# Mutants of a minibinder against UPF0102 protein CMC96_13370

The starting design is an 87-residue minibinder that rests a loop and parts of three helices against its target, the UPF0102 protein CMC96_13370 from Bacteroidota. All structures and binding changes described here are computed predictions, with no measurement to confirm them.

Target sequence: MAQHNDIGKKGEAIALTFLREKGYHVRETNWIYRKAELDLVAEYENQLVVVEVKTRTSREFESPKEAVTIKKQKHIVRAADAYIQEFDIDMECRFDIVSVLLEANNVEIEHIEDAFYPML

Starting design: QVYIKAPDENMSSKEQLEEIKKQVSKVEDGGEAEVDLDQLATFFYGLFAVYGASPDELDEFLASDSNLRSKKQIEKLISLSDELLNR

Modelled complex:
């Protein structure tokens, strides 16, 4: 099946399981607003947690935090705001990154809480 | 024909595995089931990664173009998953 072989989809499945096992309650996966997508939307300790998942197969280049550009952050924030308004969310919103490194015989997961803040 | 899928994603991995076991128990020995490859891939990749297991058997399970899998193929993944969850 084509989607289960997609490296990004594998990373998203891993992030989903990782967060669920940490006690997060998953609200949405791949929620689309206009041309932006929220990879995961969850609840944890009365916060709305918007999670960007970054999947890599090599350690060679960027840190996980730097992989989400300022432009991408702004798109995520706009989509999260739309989600909050559509569902009348009254929790504070937090933006996390989950980085998944997929090597041939090793998987490394890094969860960066409060990875970025809405900036104007 | 018995249809195998991953249950509610907010259930724990252990709970999801137990539900998958129940579904598989309905398949006759030597029989086959139709499987939801997207849901099963999501569950098993997530589980194997979080608990530090190699995905080789899972990749092998997912390689077929068909949505049909033998009871034995599914039970192999279940057995590996049980080992991870009972460490």
């Amino acid at each position: 099946m084509a989607q289960h072989n997609d490296i990004g989809k594998k990373g998203e499945a891993i992030a989903l399981t990782f967060l669920r096992e940490k006690g997060y309650h998953v609200r949405e996966t791949n929620w689309i607003y206009r041309k932006a997508e929220l990879d995961l939307v969850a609840e944890y300790e009365n916060q709305l947690v918007v999670v960007e998942v970054k999947t890599r197969t090599s350690r060679e280049f960027e840190s996980p935090k730097e992989a989400v550009t300022i432009k991408k952050q702004k798109h995520i924030v706009r989509a999260a705001d739309a989600y909050i308004q559509e569902f009348d969310i009254d929790m504070e919103c937090r933006f996390d990154i989950v980085s998944v490194l997929l090597e041939a015989n090793n998987v490394e997961i890094e969860h960066i809480e409060d990875a970025f803040y809405p900036m104007l | 024909q018995v249809y195998i899928k991953a249950p509610d994603e907010n259930m724990s991995s252990k709970e999801q595995l137990e539900e998958i076991k129940k579904q598989v128990s309905k398949v006759e020995d030597g029989g086959e089931a139709e499987v939801d490859l997207d849901q099963l891939a999501t569950f098993f990749y997530g589980l194997f990664a979080v608990y530090g297991a190699s995905p080789d058997e899972l990749d092998e399970f997912l390689a077929s173009d068909s949505n049909l899998r033998s009871k034995k193929q599914i039970e192999k993944l279940i057995s590996l998953s049980d080992e991870l969850l009972n460490r």

The binder's loop, at Glu9, Asn10 and Met11, meets target Arg20, His25 and Val26, and Ser13 in binder helix 1 hydrogen-bonds to target Arg20 and Glu21. Binder helix 2 supplies most of the packing: Thr42 on target Ala13, Tyr45 on target Lys10, Ala49 on target Ile14 and Val107, and Val50 on target Thr17 and Phe18. Binder Tyr51 hydrogen-bonds to target Glu21, while binder Ala41 and Leu62 lie against target His4.

Each mutant is built on and compared with the reference, meaning the best design so far, initially the starting design.

## 1. Ser13 to Gln

Ser13 to Gln is a predicted loss for binding. In helix 1, the binder's serine hydrogen-bonds to target Arg20 and Glu21, and its backbone also bonds to that glutamate. The mutant cannot be placed reliably on the target, so its contacts are unknown. Glutamine may be too long for a site where the backbone approaches so closely. Ser13 stays.

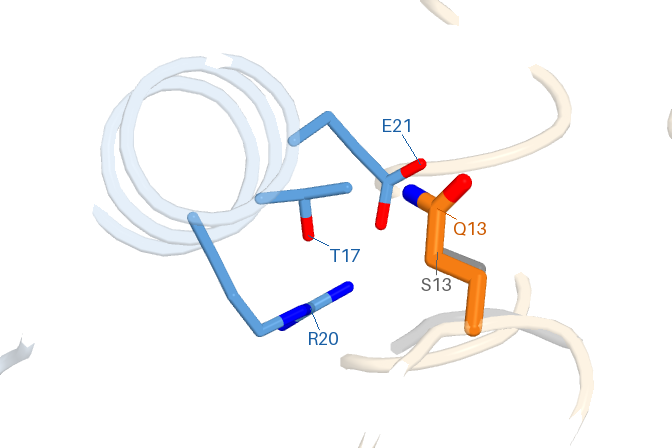
Binder Ser13 (gray) to Gln (orange), overlaid on the reference pose, with target Thr17, Arg20 and Glu21 (blue). Each close-up shows one of several predicted models, with close polar atoms joined by dashes; the text follows the consensus of the predictions, so the two can differ.

## 2. Asn10 to Asp

Basically, Asn10 to Asp leaves predicted binding about where it is. This loop position still packs on target His25 but gives up its hydrogen bond to the backbone of target Val26, and binder Ser13 loses its backbone bond to target Glu21. In possible compensation, binder Tyr51 packs on that glutamate and binder Ser54 hydrogen-bonds to target Ala104 and Asn105. The reference is unchanged.

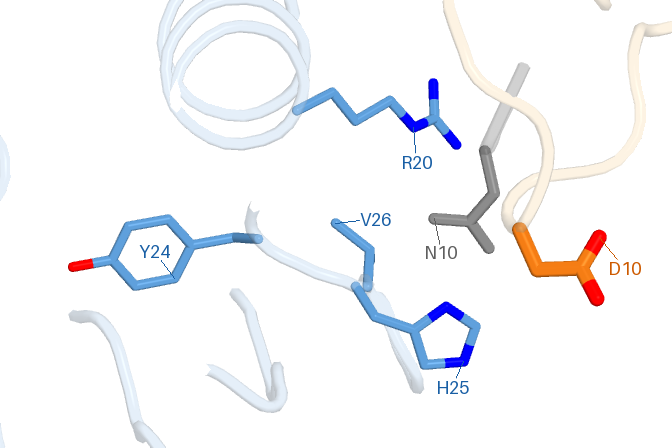
Binder Asn10 to Asp, with target Arg20, Tyr24, His25 and Val26.

## 3. Pro55 to Phe

Pro55 to Phe far outperforms the reference in predicted binding. Proline, in helix 3, has no consistent contact with the target, whereas phenylalanine packs on target Val107. Binder Asp59 also gains a salt bridge with target Lys10. The ring probably covers nonpolar surface that proline cannot reach, and may help the helix settle against the target. This mutant becomes the reference.

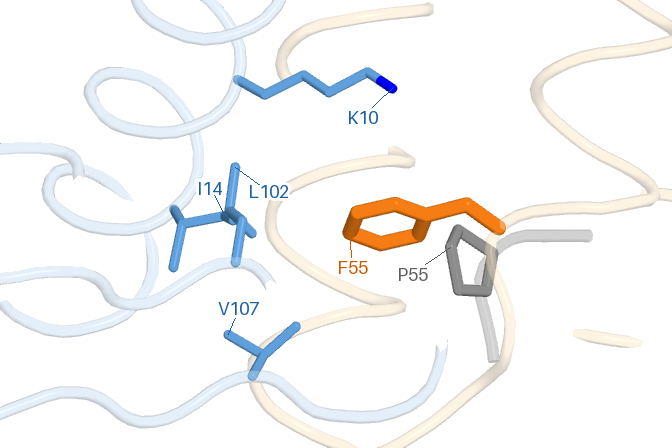
Binder Pro55 to Phe, with target Lys10, Ile14, Leu102 and Val107.

## 4. Tyr45 to Met

Tyr45 to Met seems to hurt predicted binding. Methionine preserves this helix 2 position's packing on target Lys10 and adds target Ile14. However, binder Asp59 loses its salt bridge with the lysine, and binder Asn10 comes off target His25. A flat ring may position the lysine's long side chain better than flexible methionine does. Tyr45 is kept.

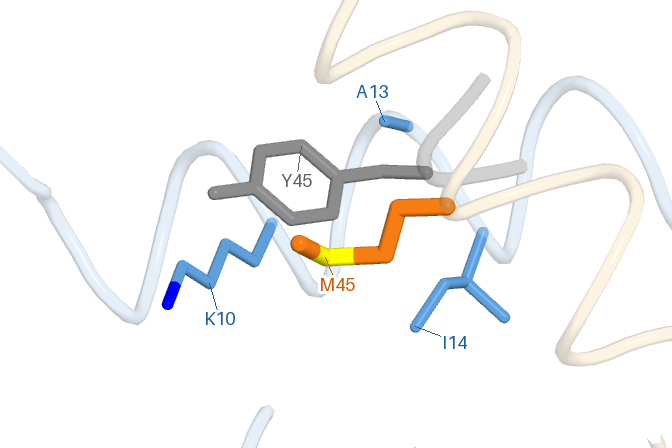
Binder Tyr45 to Met, with target Lys10, Ala13 and Ile14.

## 5. Ala49 to Lys

In short, the prediction for Ala49 to Lys is far worse. The alanine in helix 2 sits against target Ile14 and Val107, and no dependable bound arrangement emerges with lysine. A long, charged side chain likely finds neither room nor water in this tight, nonpolar spot. The mutation is dropped.

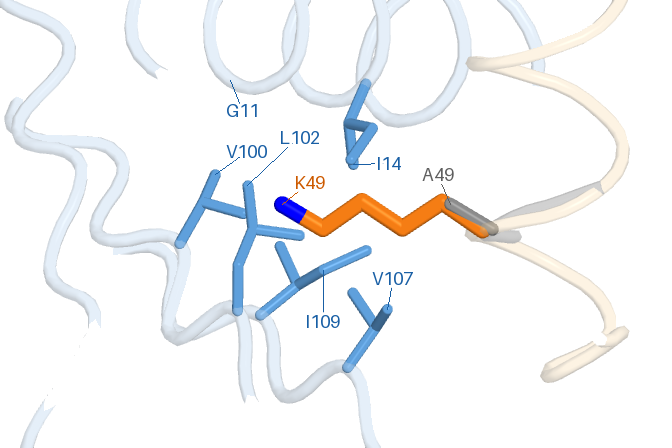
Binder Ala49 to Lys, overlaid on the reference pose, with target residues including Ile14, Leu102, Val107 and Ile109.

## 6. Tyr45 to Arg

Tyr45 to Arg is a large loss for modelled binding. Tyrosine packs on target Lys10, while the mutant's placement is too uncertain to assign contacts. Repulsion between arginine and that lysine could explain why this fares worse than uncharged methionine, although both remove the ring. The reference stands.

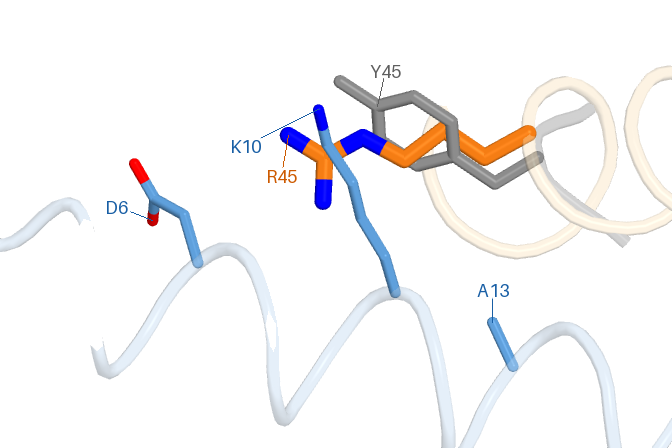
Binder Tyr45 to Arg, overlaid on the reference pose, with target Asp6, Lys10 and Ala13.

## 7. Glu9 to Ile

Glu9 to Ile pushes predicted binding sharply upward. The loop glutamate engages the target only through a backbone hydrogen bond to target Arg20. Isoleucine keeps that bond and packs on target Leu16 and Val26, a hydrophobic patch that presumably suits it better than it suits a carboxylate. Binder Leu37 also gains packing on target His4. Ile9 joins Phe55 in the reference.

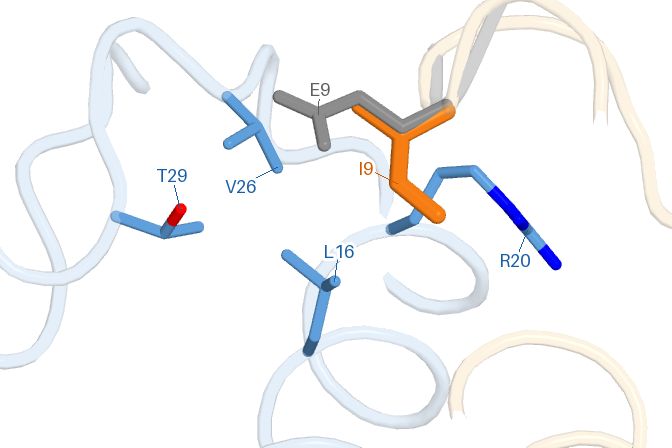
Binder Glu9 to Ile, with target Leu16, Arg20, Val26 and Thr29.

## 8. Asn10 to Met

Against the reference, Asn10 to Met is predicted to underperform by a wide margin. The loop asparagine packs on target His25 and Val26 and hydrogen-bonds to the latter's backbone. Methionine lies on target Val26 and Arg27 without that bond. Binder Tyr51 gains a hydrogen bond to target Glu21, but binder Ile9, Leu37 and Tyr45 lose contacts with target Val26, His4 and Asn5, respectively. The longer side chain may unseat the loop, and it is not carried forward.

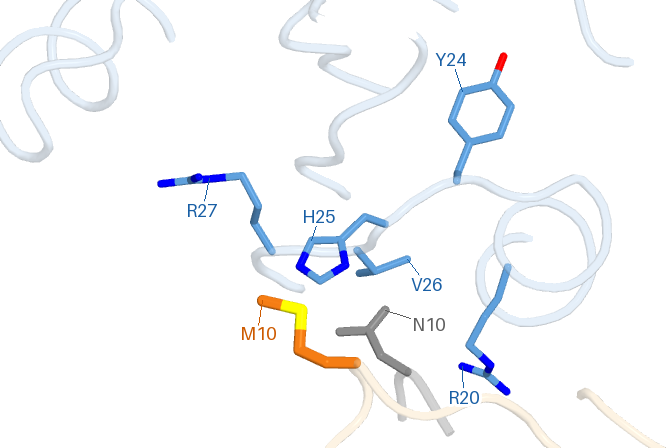
Binder Asn10 to Met, with target Arg20, Tyr24, His25, Val26 and Arg27.

## 9. Asn10 to Val

Asn10 to Val appears to hurt computed binding badly. Valine only grazes target Val26, lacking asparagine's packing and hydrogen bond. Binder Ile9 shifts from target Val26 to Thr29, and binder Tyr45 and Asp59 lose their polar links to target Asn5 and Lys10. New contacts between binder Asp38 and target Gln3 do not make up the difference. Again, a nonpolar replacement seems to disturb the loop's fit. Asn10 stays.

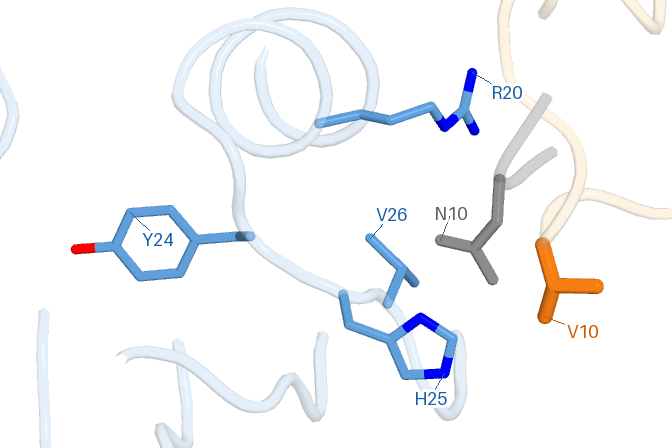
Binder Asn10 to Val, with target Arg20, Tyr24, His25 and Val26.

## 10. Leu62 to Glu

Summed up, Leu62 to Glu is far worse for expected binding. The leucine in helix 3 packs on target His4, whereas glutamate merely brushes target Gln3. Binder Leu37 also leaves that histidine, and binder Tyr45 loses its hydrogen bond to target Asn5. Leucine plausibly gives the target's N-terminal stretch a nonpolar surface to rest on. The reference keeps it.

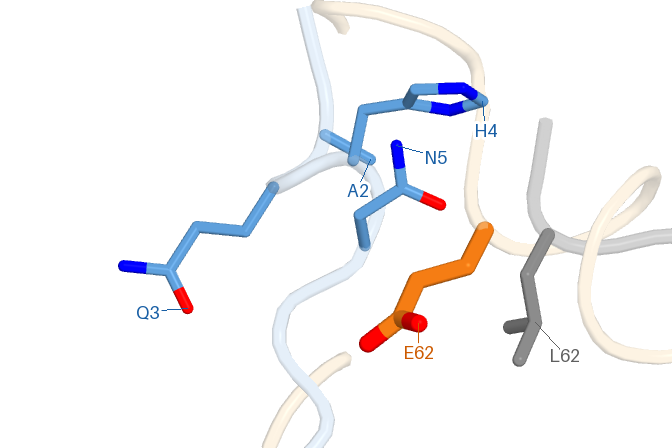
Binder Leu62 to Glu, with target Ala2, Gln3, His4 and Asn5.

## 11. Tyr51 to Lys

Tyr51 to Lys is predicted to be roughly binding-neutral. In this reference the helix 2 tyrosine hardly reaches target Glu21, and lysine finds no lasting partner. Binder Tyr45 loses its hydrogen bond to target Asn5 at no evident cost. Position 51 appears to contribute little, and the reference is unchanged.

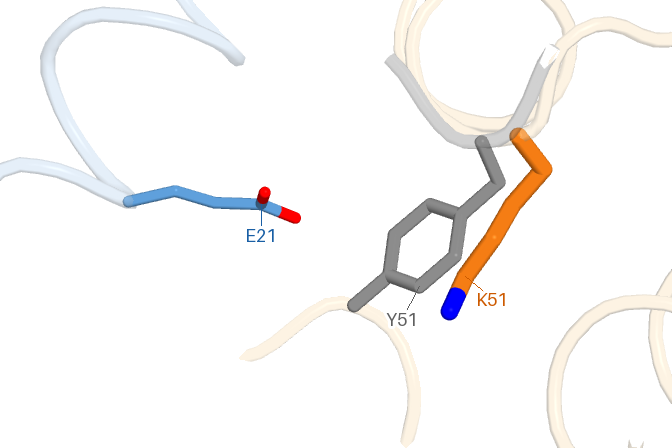
Binder Tyr51 to Lys, with target Glu21.

## 12. Gln16 to Glu

Gln16 to Glu drives modelled binding steeply downward. The glutamine in binder helix 1 makes only slight contact with target Arg20, and glutamate forms a salt bridge with it. However, binder Ser13 loses its hydrogen bond to the same arginine, binder Asn10 stops packing on target Val26, and binder Tyr45 loses its bond to target Asn5. The new charge may draw the arginine out of a more useful arrangement. Binder Gln16 is retained.

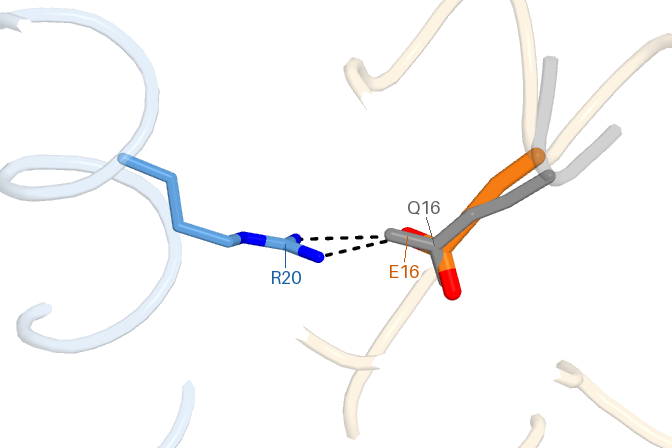
Binder Gln16 to Glu, with target Arg20.

## 13. Phe55 to Tyr

Phe55 to Tyr falls far short of the reference in predicted binding. Phenylalanine packs from helix 3 onto target Val107, while tyrosine only skims target Ile14, Leu102 and Val107. Binder Val50 also loses its packing on target Phe18. The added hydroxyl is probably hard to accommodate on this nonpolar surface and may displace the ring. Phe55 stays.

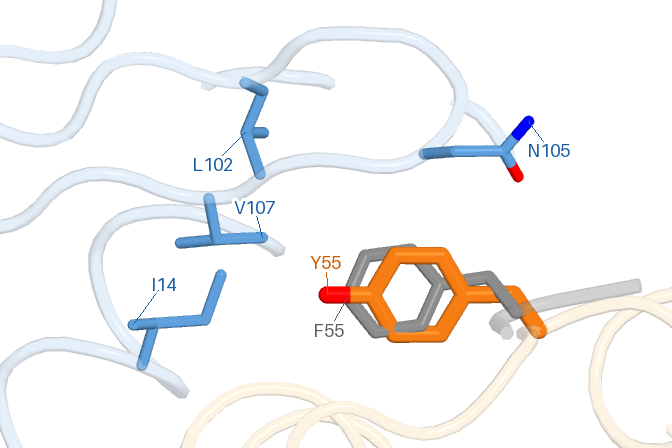
Binder Phe55 to Tyr, with target Ile14, Leu102, Asn105 and Val107.

## 14. Leu47 to Val

Leu47 to Val seems about neutral for computed binding. Either side chain at this helix 2 position has only marginal contact with target Thr17, so shortening it likely removes little from the interface. Binder Ser13 gains a backbone hydrogen bond to target Glu21 without clear benefit. The reference keeps Leu47.

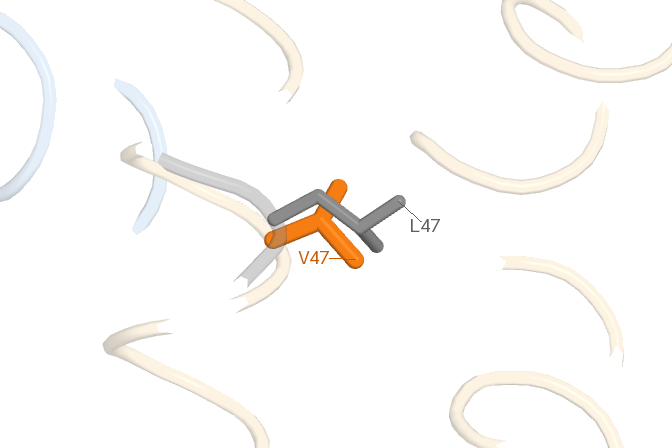
Binder Leu47 to Val, with no target residue near enough to be drawn.

## 15. Ala49 to Gly

In a word, the prediction for Ala49 to Gly is better. Removing the methyl group reduces packing on target Ile14 and Val107 to a light touch, so the local contacts do not explain the gain. Elsewhere, binder Tyr51 packs on and hydrogen-bonds to target Glu21, and binder Phe55 gains packing on target Lys10. Although glycine usually costs helix stability, here it may let helix 2 seat more comfortably, which would also fit the poor result with lysine. Gly49 enters the reference.

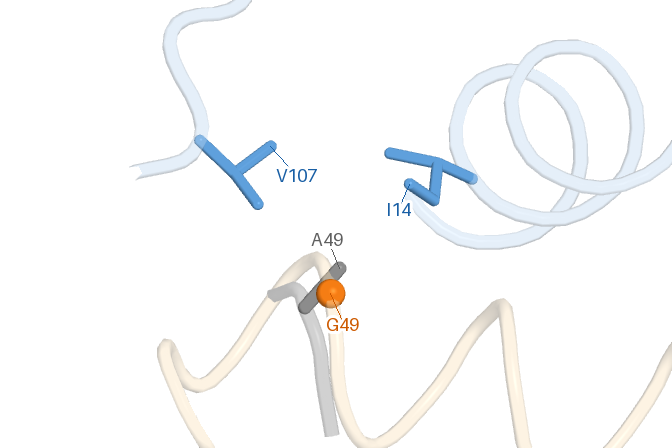
Binder Ala49 to Gly, with target Ile14 and Val107.

## 16. Tyr51 to Lys alongside Gly49

Tyr51 to Lys is, by prediction, about binding-neutral on this reference too. Tyrosine now has packing and a hydrogen bond with target Glu21 to give up, and lysine makes no stable contact in their place. Binder Phe55 gains packing on target Ile14 and Leu102. That may offset the loss, or the tyrosine's contacts may simply be worth little. The reference stands.

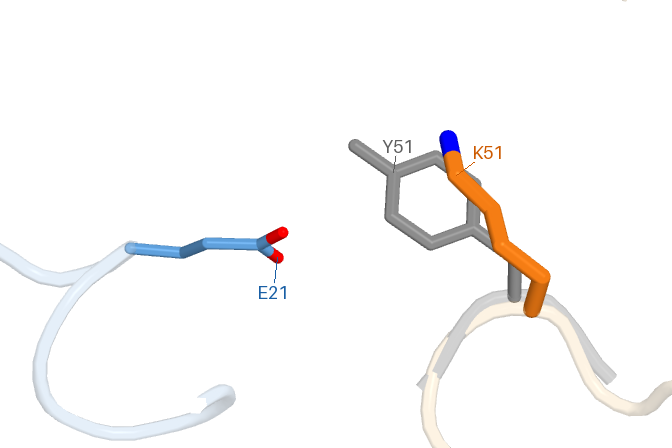
Binder Tyr51 to Lys, shown beside target Glu21.

## 17. Asn10 to Leu

Basically, Asn10 to Leu pushes expected binding downward. Leucine keeps the loop's packing on target His25 and Val26 but lacks the hydrogen bond, and binder Ile9 again comes off target Val26. Binder Tyr51 disengages from target Glu21, while binder Val50 gains target Ile14. Aspartate loses the same hydrogen bond without penalty, so a small polar side chain may matter more than the bond itself, though that comparison predates Ile9. Asn10 is kept.

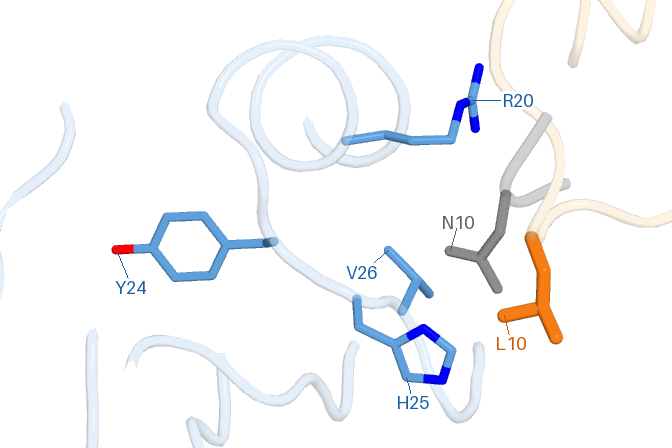
Binder Asn10 to Leu, with target Arg20, Tyr24, His25 and Val26.

## 18. Phe55 to Glu

Phe55 to Glu underperforms the reference in modelled binding. The ring's packing on target Lys10 gives way to a salt bridge with that residue, and binder Ser13 gains a backbone hydrogen bond to target Glu21. The charge pair probably repays only part of the lost nonpolar contact from helix 3. The mutation is not adopted.

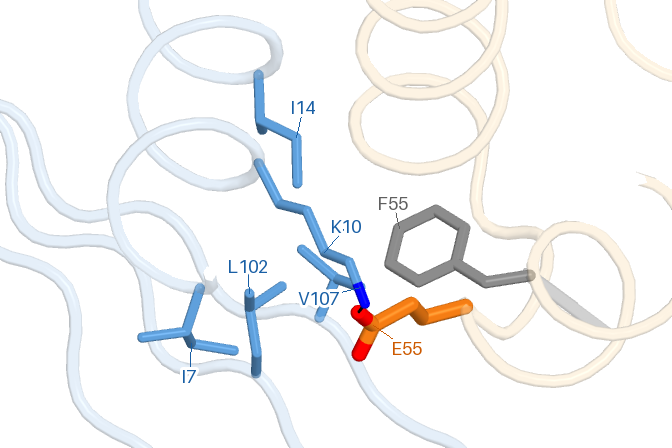
Binder Phe55 to Glu, with target Ile7, Lys10, Ile14, Leu102 and Val107.

## The best design

The top-ranked design is mutant 15, which carries Glu9 to Ile, Ala49 to Gly and Pro55 to Phe. It is predicted to bind far better than the starting design, and its interface is modelled with confidence.

Final sequence: QVYIKAPDINMSSKEQLEEIKKQVSKVEDGGEAEVDLDQLATFFYGLFGVYGASFDELDEFLASDSNLRSKKQIEKLISLSDELLNR

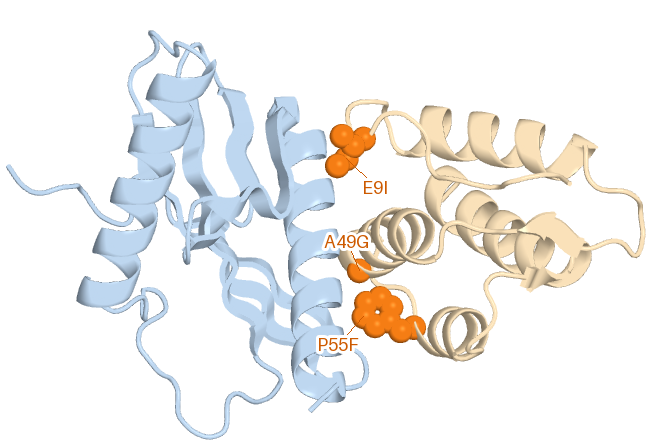
The whole final complex, with the target in pale blue, the binder in pale orange and the side chains that differ from the start as orange spheres.

## What this target wants from a binder

The predictions favor hydrophobic side chains at two binder sites: isoleucine at 9 against target Leu16 and Val26, and phenylalanine at 55 near target Lys10 and Val107. Proline, tyrosine and glutamate are all poorer at 55. Target Lys10 also takes packing from binder Tyr45, which is preferred over methionine and especially arginine, and a salt bridge from binder Asp59. Binder Val50 covers target Thr17 and Phe18, although neither it nor Asp59 is varied here. Binder position 49 does best with glycine and very poorly with lysine, and 62 favors leucine over glutamate.

Around target Arg20 and Val26, the predictions favor compact polar side chains on the binder, namely Ser13 and Asn10, together with the backbone hydrogen bonds from binder positions 9 and 11. They argue against nonpolar residues at binder position 10, glutamine at 13 and glutamate at 16, while tolerating valine at 47 and lysine at 51. Across the interface, they favor keeping established packing and hydrogen bonds over adding a salt bridge at their expense.